User: A helix of the CATRA-Associated Small Protein domain-containing protein from Amycolatopsis rifamycinica displays a leucine amid acidic side chains. What suits a minibinder at this site?

Target: MFQDDADTRRIREAAGTVLADVLGWSTTPQHWNRIADLVTAIERAADRADTGAFDAAVADLELAVPVRSNRIERSARERGGIDDDLRERVNSLQHRIEGVADEENADDHSGESHR

Starting binder: PSLYEVRQLFIELVKPISDYLDVEFFIRLRRYVMEEMKEDVEEMSEEEAIERIMEIMREYFRENGEEEKAEILEEYFRRRAA

Folding the sequences together gives this model.
């Protein structure tokens, strides 16, 4: 991300929020494919420091939130959580958006194989 | 409101009806709304911005045969507008 102004900072915060939310979503594989495309759009915008594209892709991902679970869905009951590949992409993207390497103090999941 | 605040208002406005349509429709709708409002939004009050978003959405839903969604959203707005 390039220079911080108030809008860029707010957009970055919105991105962090929705990306964290995505990690807990439950939805169909078809919908996960769309979510993955939106994450790709965010990744590409961040790679170019294109704030407009970044904001648009983040807003689009916010609109992709799976609807409430209490309603009867269609027949297919293939809702599941985020897969490992997409989860890694989302985690990596969160790190890039924070623009920090202080994650070296974060938990090492290798060292927590025992919980 | 700022354009960022309009985007947030839009997202909150469509949440109640997101069950009824594909996310691709709402993505296109958001882009259309933001483009329609980009010039004058800072001169509006929040309520004026909401009304303008509703007007744009209602027109867009009508053009796409989704008039029932416009009615649902309008009812939602009435409940919100304390």
């Amino acid at each position: 991300m390039f220079q911080d102004d108030a809008d860029t900072r707010r957009i970055r915060e919105a991105a962090g929020t929705v990306l964290a939310d995505v990690l807990g979503w439950s939805t169909t594989p078809q919908h996960w494919n769309r979510i993955a495309d939106l994450v790709t759009a965010i990744e590409r915008a961040a790679d170019r420091a294109d704030t407009g594209a970044f904001d648009a892709a983040v807003a689009d991902l916010e609109l992709a939130v799976p609807v409430r679970s209490n309603r009867i869905e269609r027949s297919a009951r293939e809702r599941g959580g985020i897969d490992d590949d997409l989860r890694e992409r989302v985690n990596s993207l969160q790190h890039r958006i924070e623009g920090v390497a202080d994650e070296e103090n974060a938990d090492d999941h290798s060292g927590e194989s025992h919980r | 409101p700022s354009l960022y605040e309009v985007r947030q208002l839009f997202i909150e406005l469509v949440k109640p009806i997101s069950d009824y349509l594909d996310v691709e429709f709402f993505i296109r709708l958001r882009r259309y709304v933001m483009e329609e409002m980009k010039e004058d939004v800072e001169e509006m009050s929040e309520e004026e911005a909401i009304e303008r978003i509703m007007e744009i959405m209602r027109e867009y839903f009508r053009e796409n045969g989704e008039e029932e969604k416009a009615e649902i959203l309008e009812e939602y707005f009435r409940r919100r507008a304390a």

Expert: That leucine, the target's Leu63, lies against the binder's first two helices, with the target's Asp55, Asp60 and Glu62 nearby. All structures and binding effects here are a prediction model's plausible guesses, not measurements. Each trial mutates the best binder so far, the incumbent, and is compared with it.

User: The binder's Tyr4, in helix 1, rests against the target's Arg10 and Ile11. What affinity change is expected for Y4F?

Expert: A predicted increase, so Y4F is kept. Phe4 meets the same residues, which suggests that the ring is useful and the hydroxyl is costly to bury.

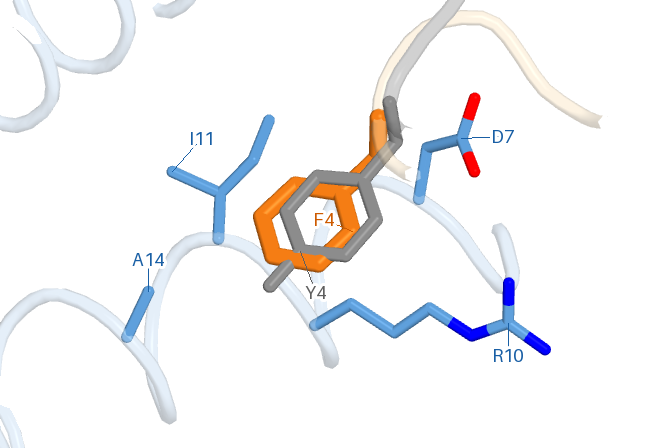
Y4F near the target's Arg10 and Ile11, with the old side chain gray, the new one orange and target residues blue. These views use one predicted model apiece and draw its polar contacts as dashes; the text counts only contacts that most of the models share.

User: Arg7, in binder helix 1, forms salt bridges with the target's Asp55 and Glu62 and touches Ala59. Does R7H retain less affinity?

Expert: Yes, far less is predicted, and it is dropped. The variant cannot be placed reliably on the target. Histidine, shorter and mostly neutral, probably cannot span those acids.

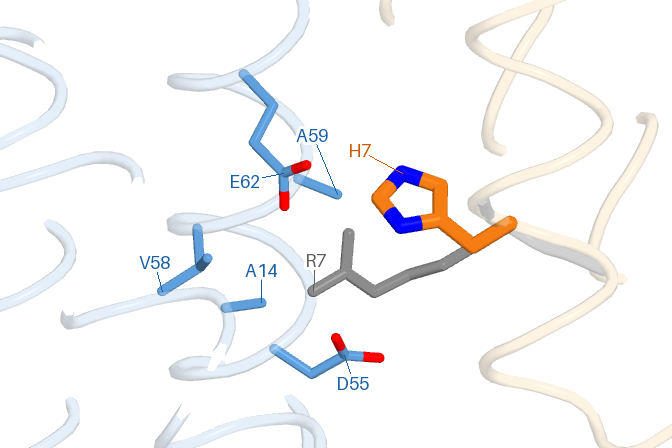
R7H laid onto the earlier pose, beside the target's Asp55, Ala59 and Glu62.

User: Phe26, in binder helix 2, only grazes the target's Leu63. Could F26K boost binding?

Expert: Yes, a large boost is predicted, and this becomes the incumbent. Lys26 lies against Leu63 and hydrogen-bonds to its backbone, which seems to outweigh the binder's Ile11 losing touch with that leucine.

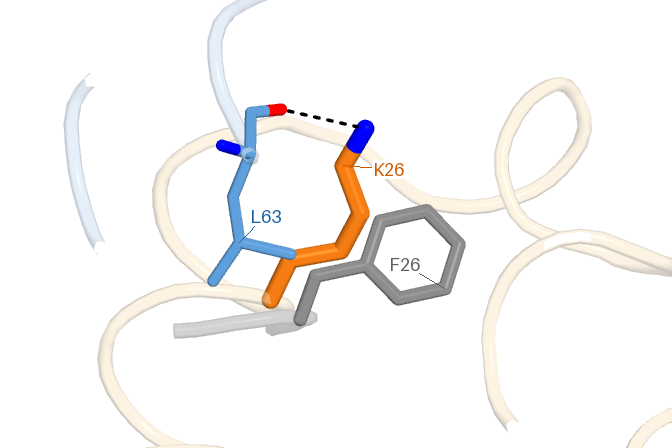
F26K beside the target's Leu63.

User: Glu5, in binder helix 1, pairs with the target's Arg10. Is binding preserved, improved or reduced after E5D?

Expert: Preserved, by prediction, so the incumbent stays. Asp5 keeps the salt bridge, for which either acid apparently serves.

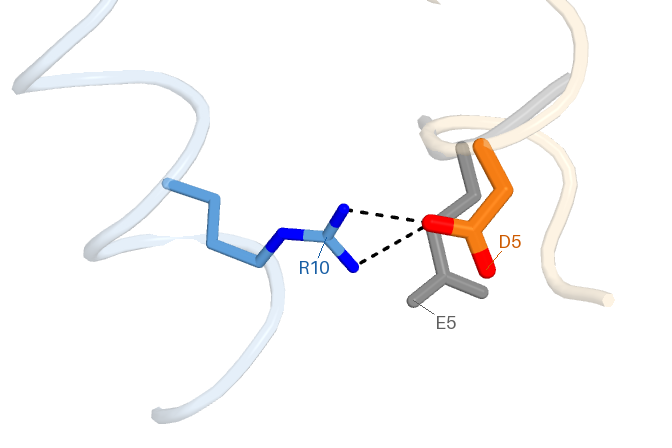
E5D beside the target's Arg10.

User: Val23, in binder helix 2, touches the target's His31 and Ala64. Does V23I gain or lose affinity?

Expert: Neither; computed affinity is about the same, and valine stays. Ile23 keeps Ala64 and trades His31 for the target's Arg34, seemingly an even exchange.

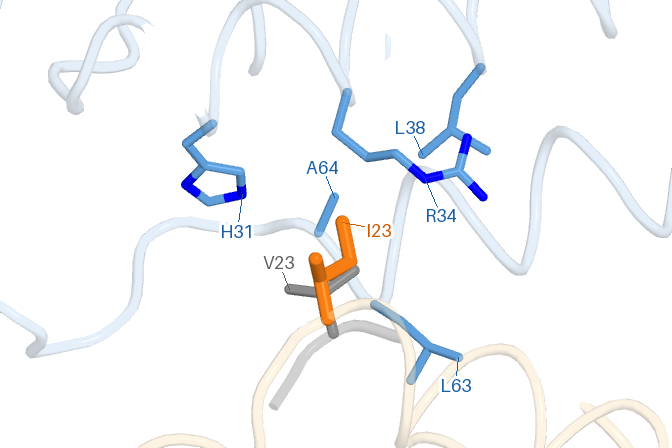
V23I among the target's His31, Arg34 and Ala64.

User: The binder's Phe4 now sits against the target's Arg10, Ile11 and Ala14. Is F4L worse at binding than the incumbent?

Expert: Yes, it is predicted to be far worse, so Phe4 stays. Leucine keeps Ile11 but exchanges Arg10 and Ala14 for the target's Asp7 and Asp55. A flat ring probably covers this patch better than a branched chain.

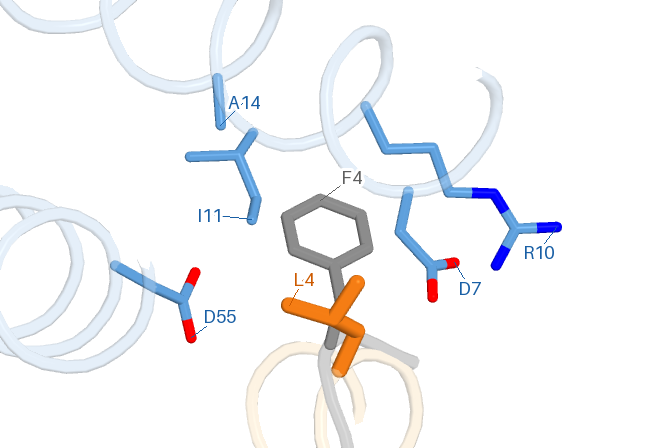
F4L among the target's Asp7, Arg10, Ile11, Ala14 and Asp55.

User: F4Y+I27S changes that same ring along with Ile27 in binder helix 2, which contacts the target's Leu38 and Asp60. What change is expected?

Expert: A large predicted decrease, and the pair is discarded. Tyr4 misses the target's Ala14, while Ser27 hydrogen-bonds to Asp60 but gives up the packing. The first trial suggests tyrosine carries some of the cost, though serine's share is not isolated.

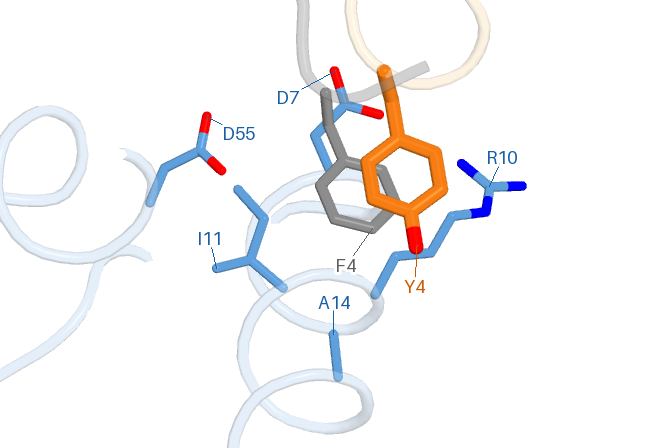
The F4Y mutation near the target's Arg10, Ile11 and Ala14.

User: Ile11, in binder helix 1, leans on the target's Ala59 and Glu62. Does I11Y retain less affinity?

Expert: Yes, modelled affinity falls, so isoleucine stays. Tyr11 meets the target's Glu62 and Leu63, while binder helix 2 loses contact with the target's Leu38 and Ala56. The bulky ring may shift how the binder sits.

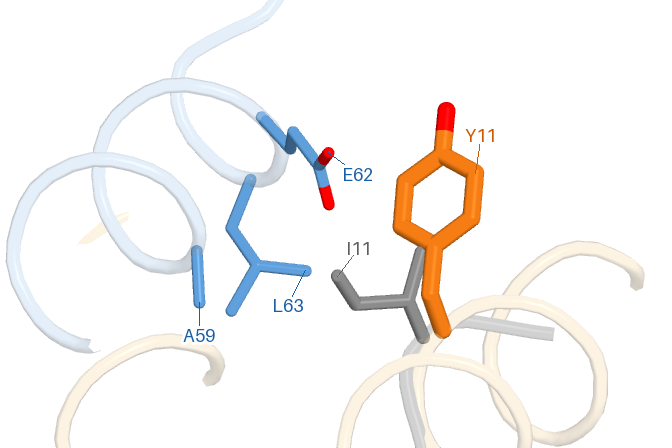
I11Y beside the target's Ala59, Glu62 and Leu63.

User: Ser2, in the binder's opening loop, just brushes the target's Asp7. Could S2H strengthen binding?

Expert: No, it is expected to weaken it and is not kept. His2 rests against Asp7, and the contacts do not explain the loss.

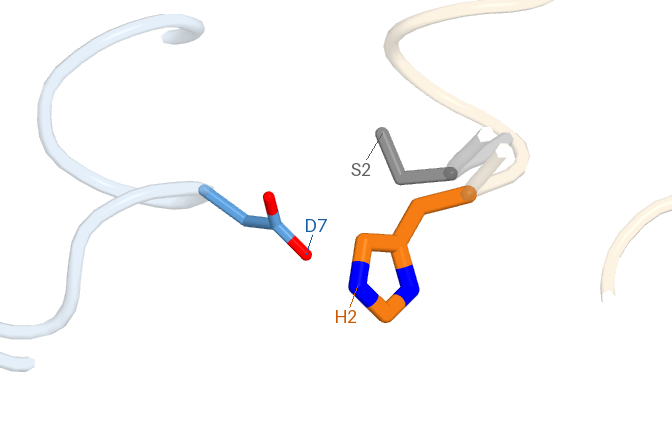
S2H beside the target's Asp7.

User: Arg30, in binder helix 2, bridges to the target's Asp60, hydrogen-bonds to the Ala56 backbone, and touches Ala56, Ala59 and Leu63. E5D+R30K changes it along with the acid facing the target's Arg10. Is binding preserved, improved or reduced?

Expert: Preserved in the prediction, leaving the incumbent in place. The salt bridges and backbone bond survive, though packing against Ala56 goes. Lysine appears an adequate substitute here.

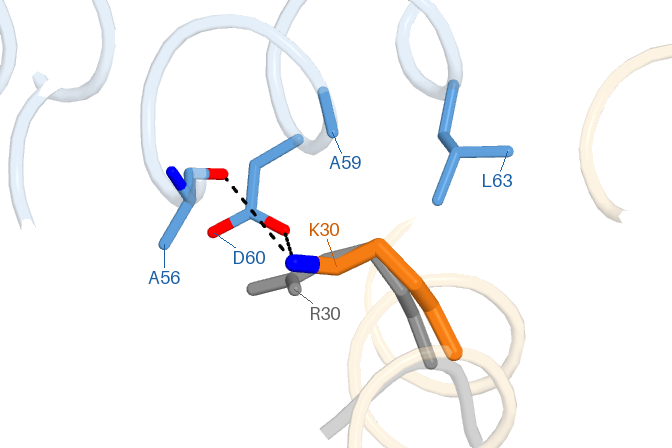
R30K among the target's Ala56, Ala59, Asp60 and Leu63.

User: Gln8, in binder helix 1, hardly reaches the target's Glu62. Does Q8R gain or lose affinity?

Expert: It loses predicted affinity and is set aside. Arg8 pairs with Glu62, but the binder's Arg7 and Ile11 both lose that residue, and Phe4 leaves the target's Ala14. The new charge seems to compete for an acid already in use.

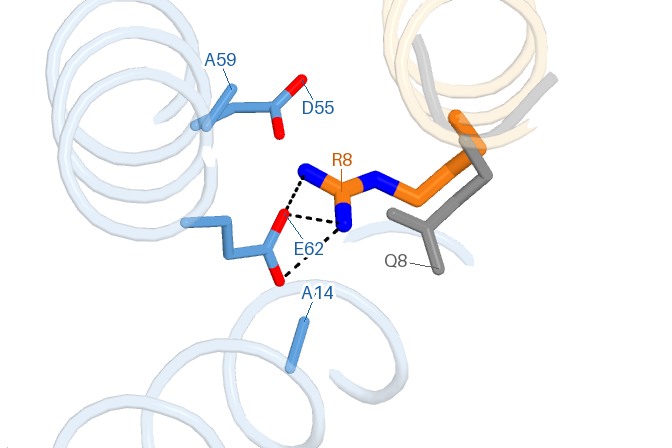
Q8R with the target's Ala14, Asp55, Ala59 and Glu62.

User: R30Y replaces the binder arginine that holds the target's Asp60 and Ala56 backbone. Is it worse at binding?

Expert: Yes, far worse as modelled, so Arg30 stays. Tyr30 still touches the target's Ala59 and Leu63 but makes neither polar link. Since lysine is tolerated, a long, positive side chain probably matters.

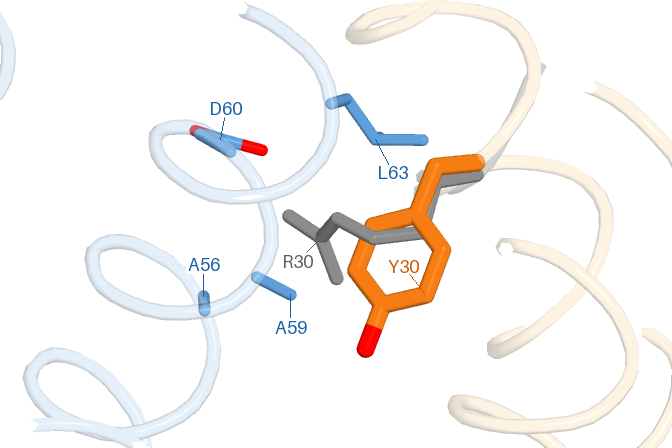
R30Y among the target's Ala56, Ala59, Asp60 and Leu63.

User: Ile56, in binder helix 3, has no lasting contact with the target. What affinity change is expected for I56V?

Expert: None to speak of is predicted, and the incumbent stands. Val56 also stays clear of the target, and the fold presumably tolerates the smaller side chain.

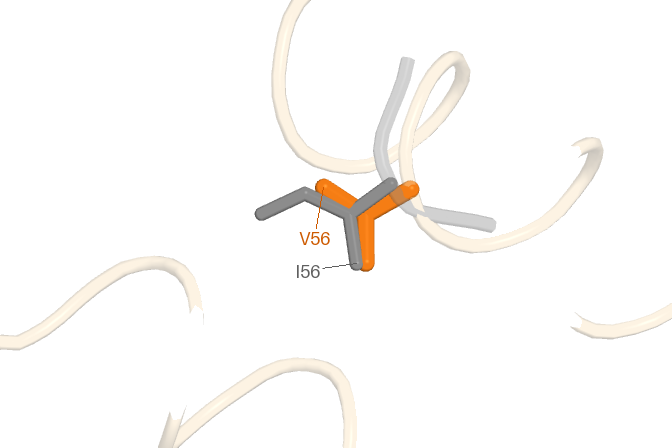
I56V, with no target residue close enough to draw.

User: Neither Tyr20, in a binder loop, nor Asn64, in its helix 3, steadily touches the target. Does Y20E+N64H retain less affinity?

Expert: No, it is predicted to hold more, and both mutations are carried forward. Neither new residue engages the target consistently, so contacts leave the gain unexplained, and neither mutation can be credited alone.

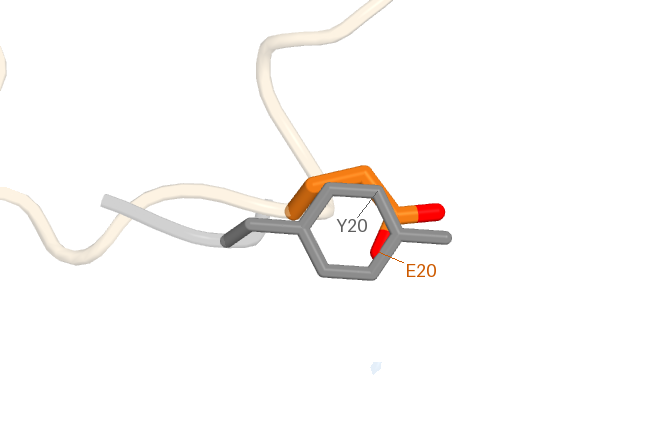
Y20E, with no target residue within drawing range.

User: Lys15, in binder helix 1, also lacks a steady partner on the target. Could K15N boost binding?

Expert: No, a large reduction is predicted, so lysine stays. Asn15 finds no partner either. Elsewhere, the binder's Ser2 loses a hydrogen bond to the target's Asp7 while other contacts form, which does not account for so large a drop.

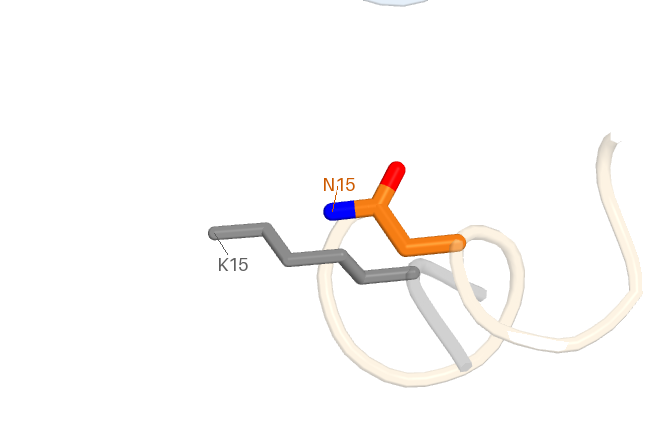
K15N, with no target residue near enough to show.

User: The binder's Arg30 now pairs with the target's Asp60 and lies along Ala56, Ala59 and Leu63. Is binding preserved, improved or reduced after R30L?

Expert: Reduced, by prediction, and the mutation is dropped. Leu30 keeps only Leu63. As with tyrosine, losing the salt bridge is a likely cause.

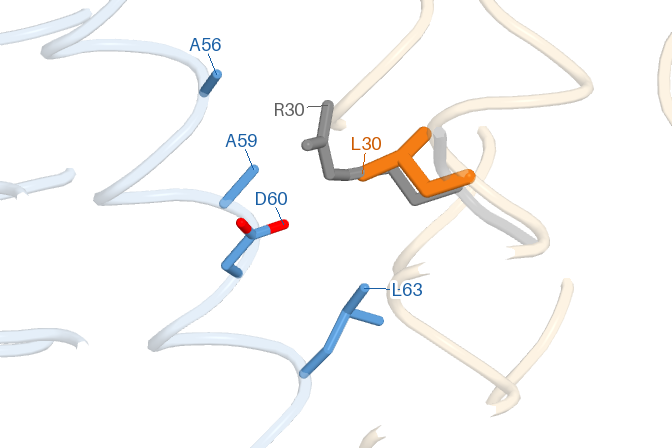
R30L among the target's Ala56, Ala59, Asp60 and Leu63.

User: The binder's Glu5 still pairs with the target's Arg10. Does E5D gain or lose affinity on this incumbent?

Expert: Neither; predicted affinity is conserved, and Glu5 stays. The salt bridge persists, again suggesting that the acid's length matters little.

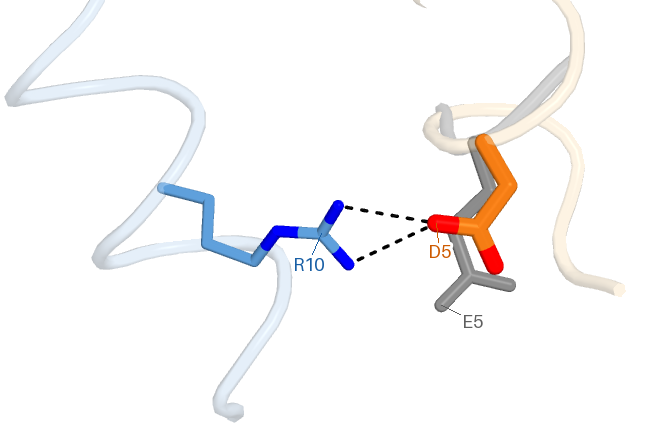
E5D next to the target's Arg10.

User: Which design comes out best overall?

Expert: The one carrying Y4F+Y20E+F26K+N64H, predicted to bind far better than the start, with a confidently modelled interface.

Final binder: PSLFEVRQLFIELVKPISDELDVEFKIRLRRYVMEEMKEDVEEMSEEEAIERIMEIMREYFREHGEEEKAEILEEYFRRRAA

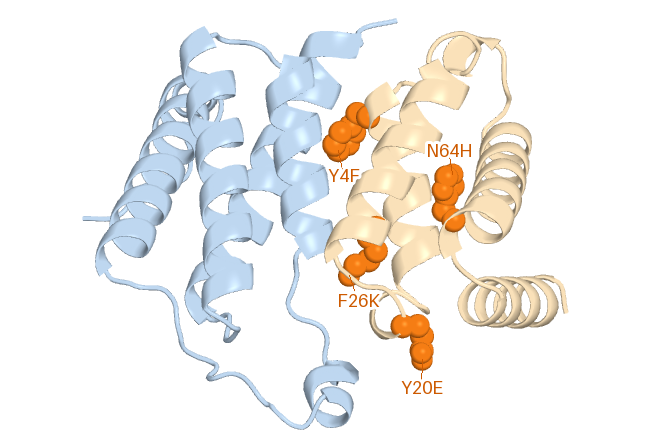
The final complex, with the target pale blue, the binder pale orange and side chains that differ from the start as orange spheres.

User: What does this target want from a binder?

Expert: The predictions favor positive side chains reaching the target's acidic helix, with nonpolar packing alongside. In binder helix 1, that means Arg7 between the target's Asp55 and Glu62, Phe10 against its Leu63, and isoleucine at position 11. Phenylalanine at binder position 4 covers the target's Arg10 and Ile11, and either acid at position 5 pairs with that arginine.

In binder helix 2, they favor Lys26 at the target's Leu63 backbone, arginine or lysine at position 30 for its Asp60, valine or isoleucine at 23, and probably a nonpolar residue at 27.

They disfavor removing the charge at binder position 7 or 30, leucine or tyrosine at 4, bulky rings at 2 or 11, and a competing arginine at 8. Away from the interface, they favor keeping the binder's Lys15 and its Glu20 and His64 together, for reasons the contacts do not reveal.